# Editing a minibinder against a YbhB/YbcL family protein

The target was a YbhB/YbcL family Raf kinase inhibitor-like protein from Lactobacillaceae.

Target sequence: MQIQVPFALPNLPDEYGINQPADELIDGINLRSFPFTVTDLPKAAVTVAFSLIDHDTIPVVGFSWIHWLGANLPVTAGQVVVPDNASQTATFTQGTNTLPMIIDQIHQPTAFKQRGYDLTKHYAGPRPRGGVHAYRLTVTAVDTTLPVTSGYLYNEFLRMVEGHAVAQTHVNLLYAKK

Starting minibinder, 64 residues: MTIEELLEKLKEYLYENYGITDFTVVELTQEGNKYILRIKDDEDDLHLVAIIVVDGRVRIFENH

Backbone model:
């Protein structure tokens, strides 16, 4: 099982994080998710789940930062394709990121309320405070459709996937604020 | 804590972490002891900030 991206590893392109002009961002947050494809999936795999987590925030804020969660992506012909900006443009189950610590749905910035965006259940791009952070994209091949819906919490997912994970892999995507 | 005192703590935080010396509050909301701020710094960069006040002390969080 492999993760393939249409850009040169290990660097996440500027287009998917804070290194964009302010008018490409919603209140300093990049909503455009990067594309990736999962290939060579086990025959037992029915769906794919993924997490994008920054563990390099632990020495900064005391905990890891969840940037993106997805689940129940159907396997077709031994692969899963996640296109550019799929977080905003595709229909699949997406979990709750760490942004609720900063905002909630009632107190979202005015630009999001006017445009109907929900920041907390989608991709929120890298904004590292300093240095190079490794954004860990972990993909799990799952032998069933899990009983999770959009807005699911990562701890709920971990409980539901237990005994159903048939393969797992990851890549580290490096990003630094210019 | 007063809003003035809160903003003084935020000013110290932004200076220590980013060297930012000035900012504009675009939006401030409060829920109990939690304040959610949208600010714009002197380079027009936007920051989403949460400030939690416990026993007169502040903890400041921002998006990463």
């Amino acid at each position: 099982m492999q993760i393939q991206v249409p850009f040169a590893l290990p660097n996440l392109p500027d287009e998917y994080g804070i290194n964009q002009p302010a008018d490409e961002l919603i209140d300093g947050i990049n909503l455009r998710s990067f594309p990736f494809t999962v290939t060579d999936l086990p025959k037992a795999a029915v769906t794919v789940a993924f997490s994008l987590i920054d563990h390099d925030t632990i020495p900064v804020v005391g905990f890891s930062w969840i940037h993106w969660l997805g689940a129940n992506l159907p396997v077709t012909a031994g692969q899963v394709v996640v296109p550019d900006n799929a977080s905003q443009t595709a229909t699949f189950t997406q979990g709750t990121n760490t942004l609720p610590m900063i905002i909630d749905q009632i107190h979202q910035p005015t630009a999001f309320k006017q445009r109907g965006y929900d920041l907390t259940k989608h991709y929120a791009g890298p904004r590292p405070r300093g240095g190079v952070h490794a954004y860990r994209l972990t993909v799990t091949a799952v032998d069933t459709t899990l009983p999770v819906t959009s807005g699911y919490l990562y701890n709920e997912f971990l409980r539901m996937v237990e005994g159903h994970a048939v393969a797992q892999t990851h890549v580290n995507l490096l990003y630094a604020k210019k | 804590m007063t809003i003035e005192e809160l903003l003084e703590k935020l000013k110290e935080y932004l200076y220590e972490n980013y060297g930012i010396t000035d900012f504009t509050v675009v939006e401030l909301t409060q829920e109990g002891n939690k304040y959610i701020l949208r600010i714009k710094d002197d380079e027009d960069d936007l920051h989403l900030v949460a400030i939690i006040v416990v026993d007169g002390r502040v903890r400041i969080f921002e998006n990463h």

All structures and binding outcomes here came from computational prediction, and none was measured in an experiment.

The site on the target combined helices, strands and loops. It included the hydrophobic residues V60, V61, F63, W65, M101, I102, I103, I106 and F112, the polar Q105, H107 and Q108, the acidic D27, and the basic R127, R129 and K177.

Each step edited the best design so far, called the parent, and was judged against it. The first parent was the starting design, which could not be placed on the target with confidence.

## 1. L46K/L48R

Two leucines in the binder's third strand, neither with a known target partner, became positively charged. The pair was predicted to be harmful and was dropped. No reliable pose emerged to explain why, although the loss of hydrophobic surface may have mattered.

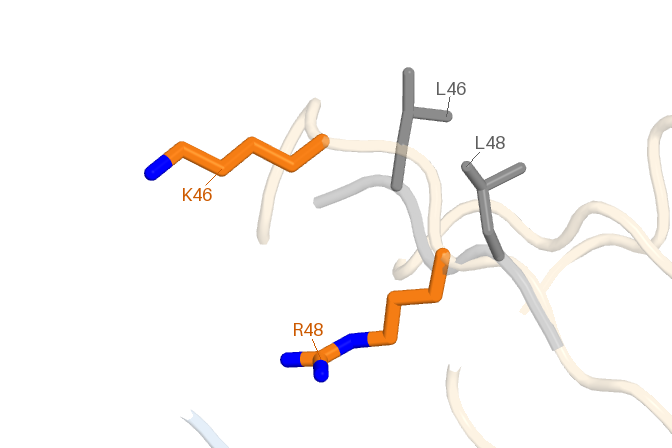
L46K/L48R with the old binder laid onto the new pose, old side chains in gray and new in orange; target residues, otherwise blue, are too distant to appear. Throughout, dashed lines are the polar contacts of just the one model drawn; the text goes by what most predictions agree on, which may be fewer bonds.

## 2. F61Y

Binder F61, in the fourth strand and without established contacts, gained a hydroxyl group. The edit was predicted to be harmless but offered no advantage, so the parent stayed. Placement on the target remained uncertain with either aromatic ring.

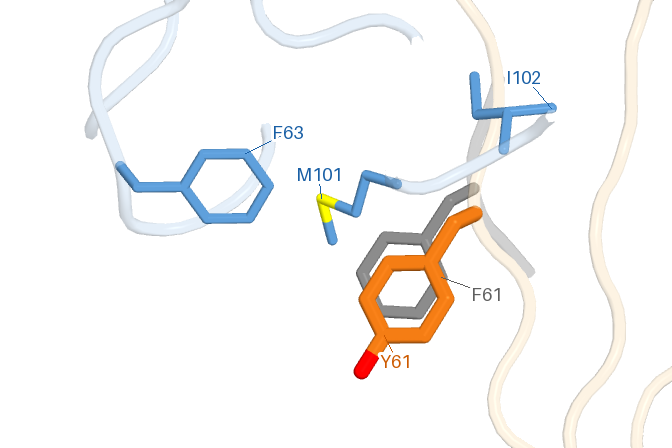
F61Y with target F63, M101 and I102.

## 3. F61E

The same phenylalanine was replaced by negatively charged glutamate. This was predicted to be harmful and was not kept. Together with step 2, it suggested that the position tolerated a ring better than an acid, though there was no dependable pose to support the inference.

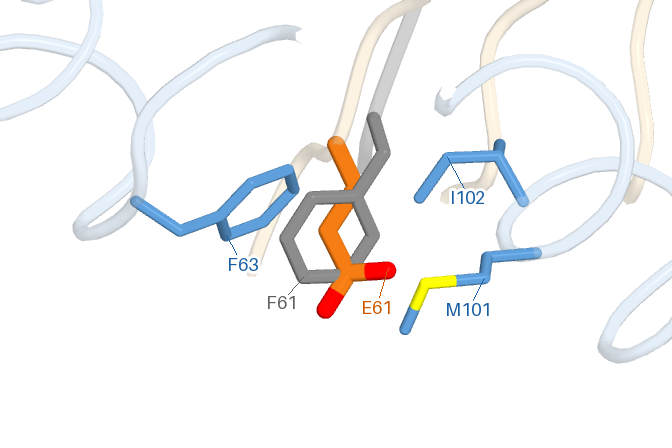
F61E with target F63, M101 and I102.

## 4. N63I

Binder N63, in the terminal loop and with no assignable partner, became isoleucine. Exchanging the polar amide for a branched hydrocarbon was predicted to be harmful. The variant was discarded, and its uncertain pose left the cause open.

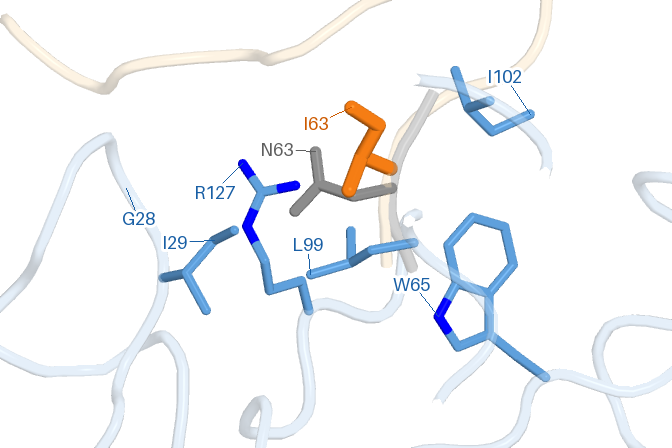
N63I with target residues including I29, W65 and R127.

## 5. R38Y/L46F/N63L

Aromatic rings replaced binder R38 in the second strand and L46 in the third, while loop residue N63 became leucine. None had defined contacts. Together the edits were predicted to be harmful and were set aside. The added hydrophobicity did not settle the pose, and no single edit could be blamed.

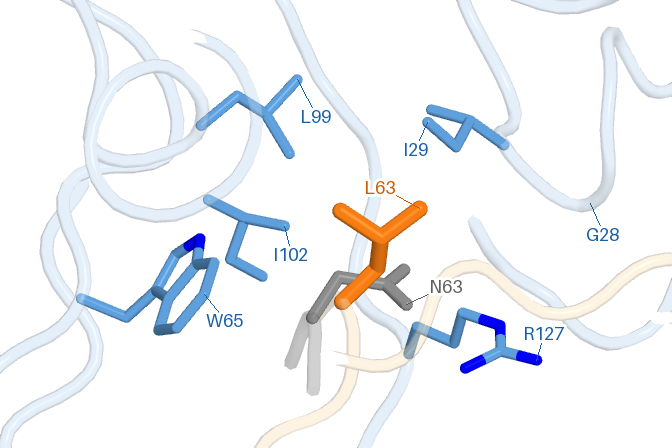
N63L with target residues including I29, L99 and R127.

## 6. E27A/K34L/L46P

This step changed one residue in each of the first three strands of the still unplaced binder, removing two charges and adding a proline. The combination was predicted to be harmful, and the parent stood. No trustworthy contacts appeared. Proline lacks the backbone NH used in sheet pairing and may have disturbed the third strand, but it was not tested alone.

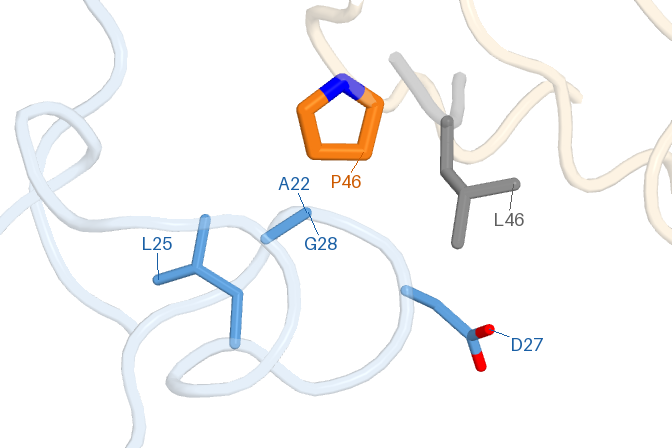
L46P with target A22, L25, D27 and G28.

## 7. K34L/V49W/H64W

Binder K34 in the second strand became leucine, and tryptophans replaced V49 in the third strand and the terminal H64. The old residues' partners were unknown. Predicted to be harmful, the set was dropped. The pose stayed unresolved, so contacts could not explain the result.

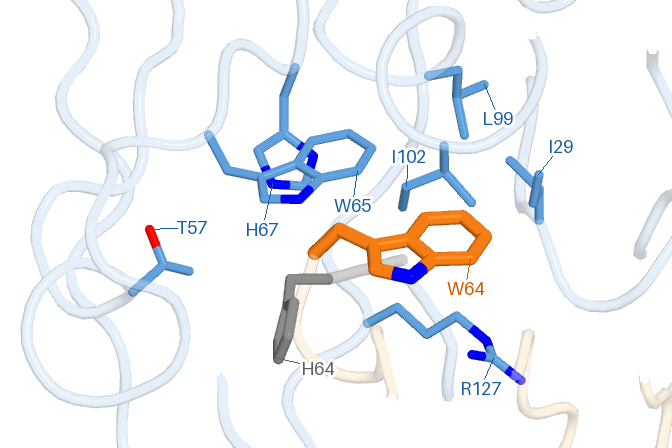
H64W with target residues including T57, W65 and H67.

## 8. I36L

Binder I36, in the second strand and without known contacts, became its isomer leucine. The edit was predicted to be very helpful, and this design became the parent.

The binder now had a confident pose, with L36 nestled against target I102, I103, I106 and F112. Leucine branches one carbon farther from the backbone than isoleucine does. Since size and hydrophobicity hardly changed, the likely explanation was a better fit of shape to this nonpolar patch.

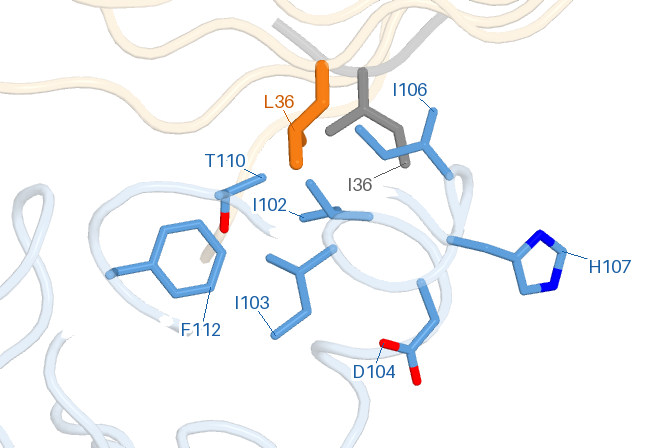
I36L with target residues including I102, I103, I106 and F112.

## 9. L46I/E62D/N63S

In the parent, binder L46 rested against target D27 and hydrogen-bonded through its backbone to R127. Binder E62, in the fourth strand, formed salt bridges with target R127 and R129. Binder N63 touched target I29 and R127, with a backbone hydrogen bond to the latter.

The three edits were predicted to be helpful and were carried forward. I46 kept the leucine's contacts, the shorter D62 paired only with target R129, and S63 traded the asparagine's packing for a side-chain hydrogen bond to R127 while keeping the backbone one. Binder R38 stopped packing against target D27. The serine's new bond may have outweighed the losses, but its contribution was not isolated.

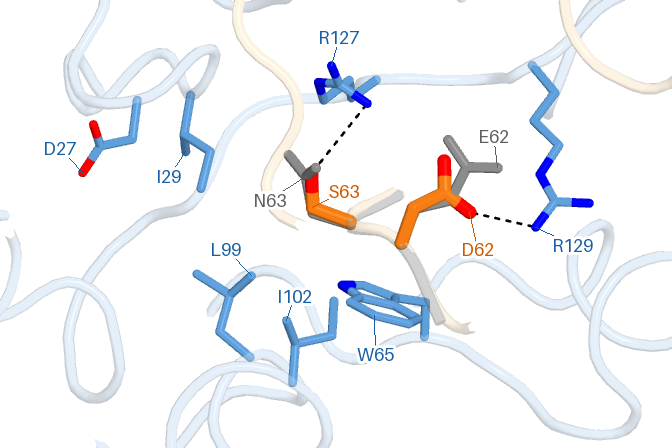
N63S and E62D with target residues including I29, R127 and R129.

## 10. Y13W/F61L

Y13, in the binder's helix, had hydrogen-bonded to target R129, and binder F61 had leaned on target M101. Their replacement by tryptophan and leucine was predicted to be very harmful and was rejected.

W13 met target V60 instead of R129, and L61 touched target V61 and M101. The pose shifted, and the binder's first strand lost contacts with target Q108 and A111. The missing tyrosine bond or the shift could have been responsible.

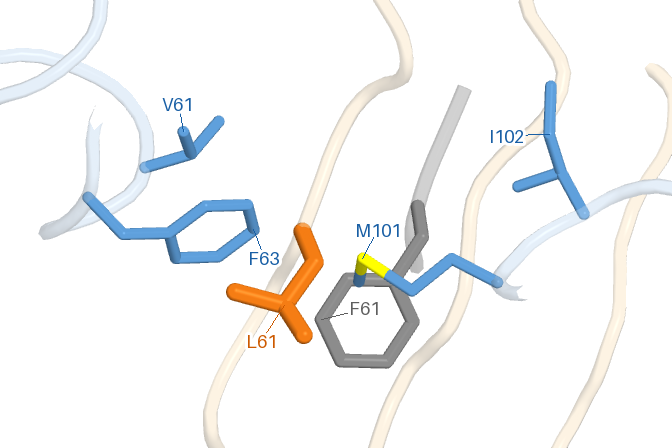
F61L with target V61, F63, M101 and I102.

## 11. L48R/D62P/S63P

Arginine replaced binder L48, which had packed against target D27, I103 and F112. Prolines replaced binder D62 and S63, the partners of target R129 and R127. The set was predicted to be severely harmful and was not retained.

The binder could no longer be placed reliably. Arginine may have been a poor match for the hydrophobic neighbors, despite the acidic D27, while the prolines removed polar side chains and constrained the backbone.

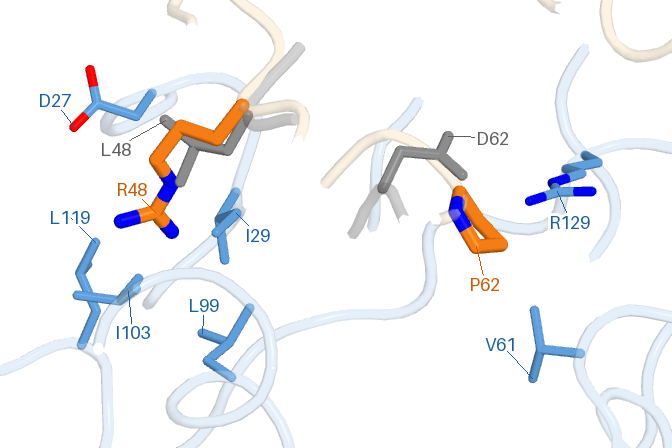
L48R and D62P laid onto the earlier design's pose, with target residues including D27, I103 and R129.

## 12. E27L

Binder E27, in the first strand, had touched target A111 and hydrogen-bonded to its backbone. A leucine here was predicted to be very harmful, so glutamate stayed.

L27 lay against target H107 instead. Along the same strand, binder T29 and Q30 lost contacts with target Q108, and binder E31 left target I106. Leucine's side chain cannot hydrogen-bond, which plausibly let the strand slip along the target loop.

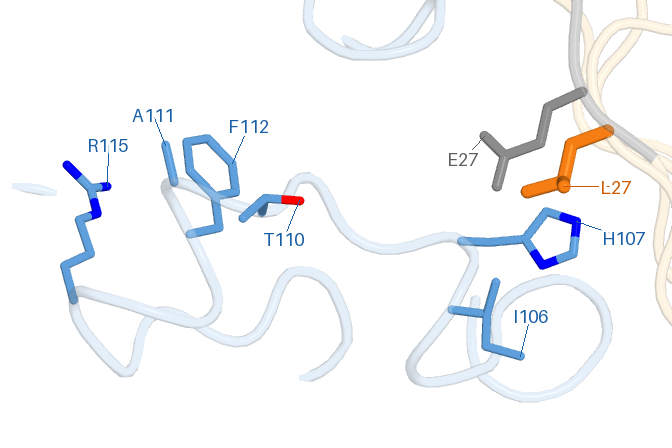
E27L with target residues including I106, H107 and A111.

## 13. N17E/E27F

Binder N17, a helix residue that touched and hydrogen-bonded to target R129, became glutamate. E27, the partner of target A111, became phenylalanine. The pair was predicted to be strongly harmful and was discarded.

E17 formed a salt bridge with R129, while F27 sat against target Q108 and P109. The first strand lost the same Q108 and I106 contacts as in step 12. That resemblance pointed to the hydrophobic residue at position 27, without clearing N17E.

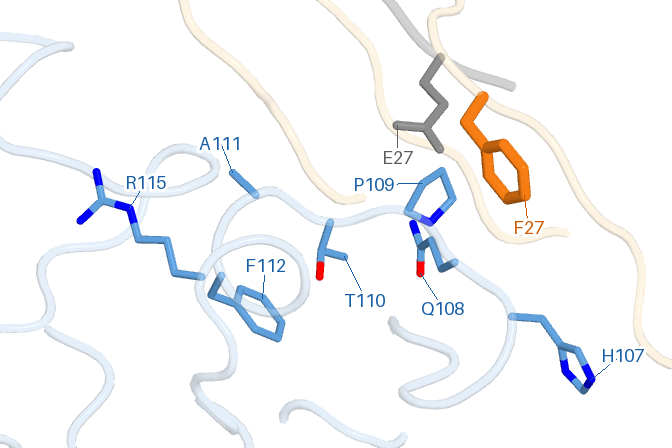
E27F with target residues including Q108, P109 and A111.

## 14. E31Q

Binder E31, in the first strand, had packed against target I106 and H107, hydrogen-bonding to the H107 side chain and the backbone of H107 and Q108. Its conversion to glutamine was predicted to be very harmful, leaving the parent in place.

Q31 only grazed target D104, and neighboring binder residues lost contacts with Q108 and A111. A carboxylate accepts hydrogen bonds on both oxygens, whereas glutamine replaces one with a donor. The target loop probably needed that accepting pattern, or the charge itself.

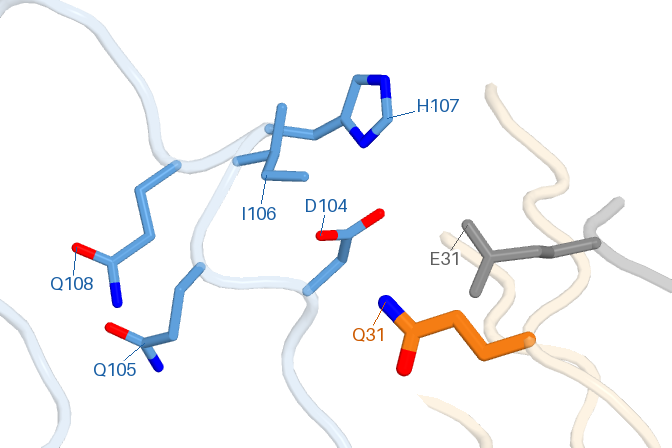
E31Q with target D104, Q105, I106, H107 and Q108.

## 15. H64W

Tryptophan replaced binder H64, which had touched target T57, V61, W65 and R129 and shared a backbone-to-backbone hydrogen bond with R127. The edit was predicted to be harmless, with no clear gain, and was not adopted.

W64 additionally reached target V60, P128 and H133, and its backbone bonded to W65 instead of R127. The wider packing may merely have compensated for the altered backbone pairing.

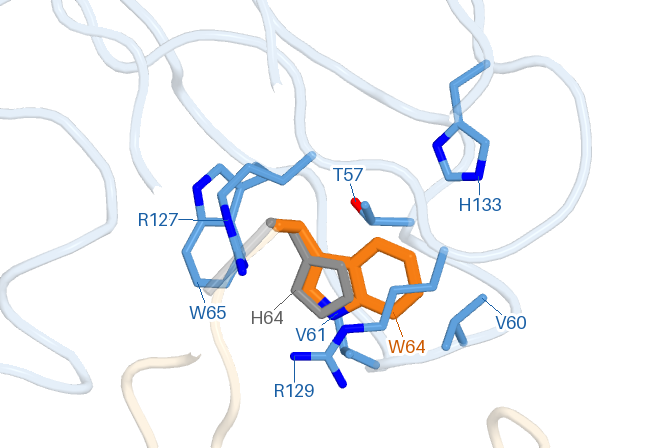
H64W with target residues including V60, W65, R127 and H133.

## 16. L36F

Binder L36, then resting on target I102, I106 and F112, became phenylalanine. The larger residue was predicted to be harmless but no improvement, so leucine remained.

F36 touched target I102, I103 and D104, while binder R38 and F61 gained packing against target D27 and F63, respectively. These gains may have offset first-strand losses at Q108 and A111. The same losses had accompanied harmful steps, so they were unlikely to explain those outcomes alone.

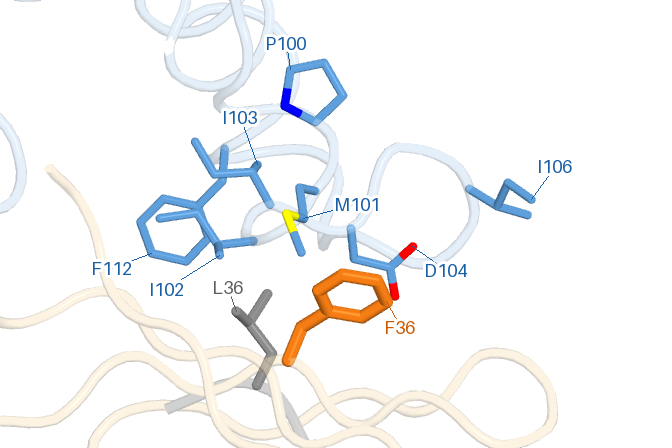
L36F with target residues including I102, I103, D104 and F112.

## 17. N17D/I46Y/L48S

Aspartate replaced binder N17 beside target R129, and tyrosine replaced binder I46 beside target D27 and R127. Serine replaced binder L48, which had covered target D27, I103 and F112. The combination was predicted to be very harmful and was dropped.

No credible pose remained. As in step 11, removing the hydrophobic L48 was a plausible cause, but the accompanying edits prevented a firm assignment.

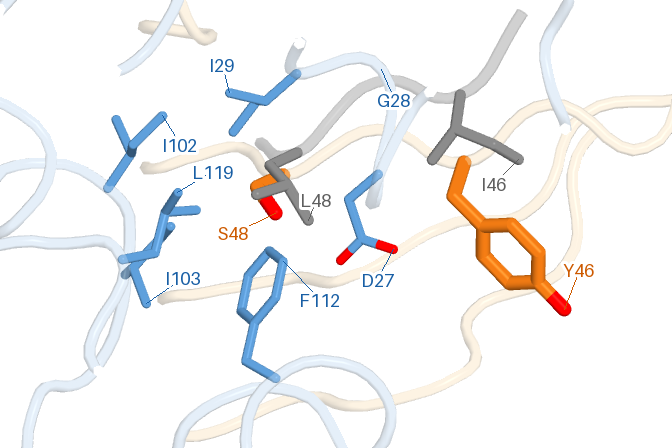
L48S and I46Y with target residues including D27, I103 and F112.

## 18. F61I/H64Q

Binder F61, which had contacted target M101, became isoleucine. Binder H64, beside target T57, V61, W65 and R129, became glutamine. The pair was predicted to be very helpful and was kept.

I61 packed against target F63, W65 and I102. Q64 retained target T57, V61 and W65, along with the backbone bond to R127. Elsewhere, binder Y18 reached target V60, and binder D41 and E43 gained salt bridges with target R129 and K177, respectively. Binder D62 lost its bridge to R129, H47 its bond to R127, and E27 its packing on A111. The compact isoleucine may have allowed a closer fit, though the two edits were not tested separately.

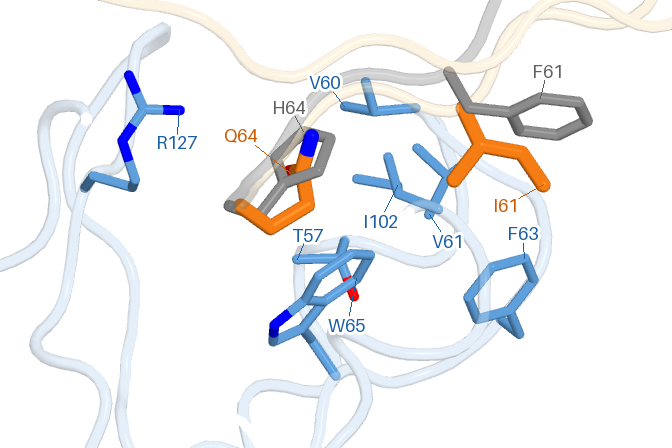
H64Q and F61I with target residues including T57, F63, W65, I102 and R127.

## The best design

The design from step 18 was the best overall. It carried I36L/L46I/F61I/E62D/N63S/H64Q, had a confidently modelled interface, and was predicted to bind far better than the start.

Final sequence: MTIEELLEKLKEYLYENYGITDFTVVELTQEGNKYLLRIKDDEDDIHLVAIIVVDGRVRIIDSQ

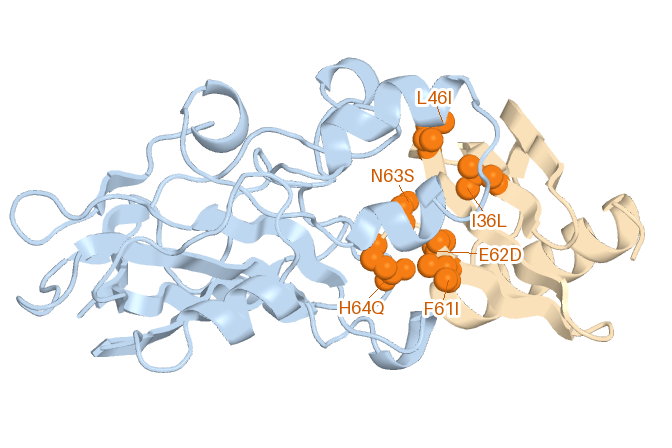
The whole final complex, with the target in pale blue, the binder in pale orange and side chains that differ from the start as orange spheres.

## What this target wants from a binder

The predictions favored a hydrophobic center, with binder L36 and L48 against target I102 and F112, and binder I61 against target F63, W65 and I102. Position 36 had the cleanest evidence: leucine far outperformed isoleucine, and phenylalanine was tolerated.

Around that center they favored specific polar partners. Binder E31 held the target's H107 and Q108, with T29 and Q30 alongside. Glutamate was also preferred at binder position 27, although its A111 contact did not persist. Target R127 bonded to the backbone of binder I46, S63 and Q64 and to the serine's hydroxyl. The binder's acidic D41, E43 and D45 met the target's R129 and K177, and binder R38 paired with target D27.

The predictions argued against hydrophobic residues at binder position 27 and glutamine at 31. Less directly, from combined edits or uncertain poses, they disfavored charged or small polar residues at 48, an acid at 61, hydrophobic residues at 63, and prolines at 46, 62 or 63. Extra bulk at 36 or 64 brought no predicted gain in binding.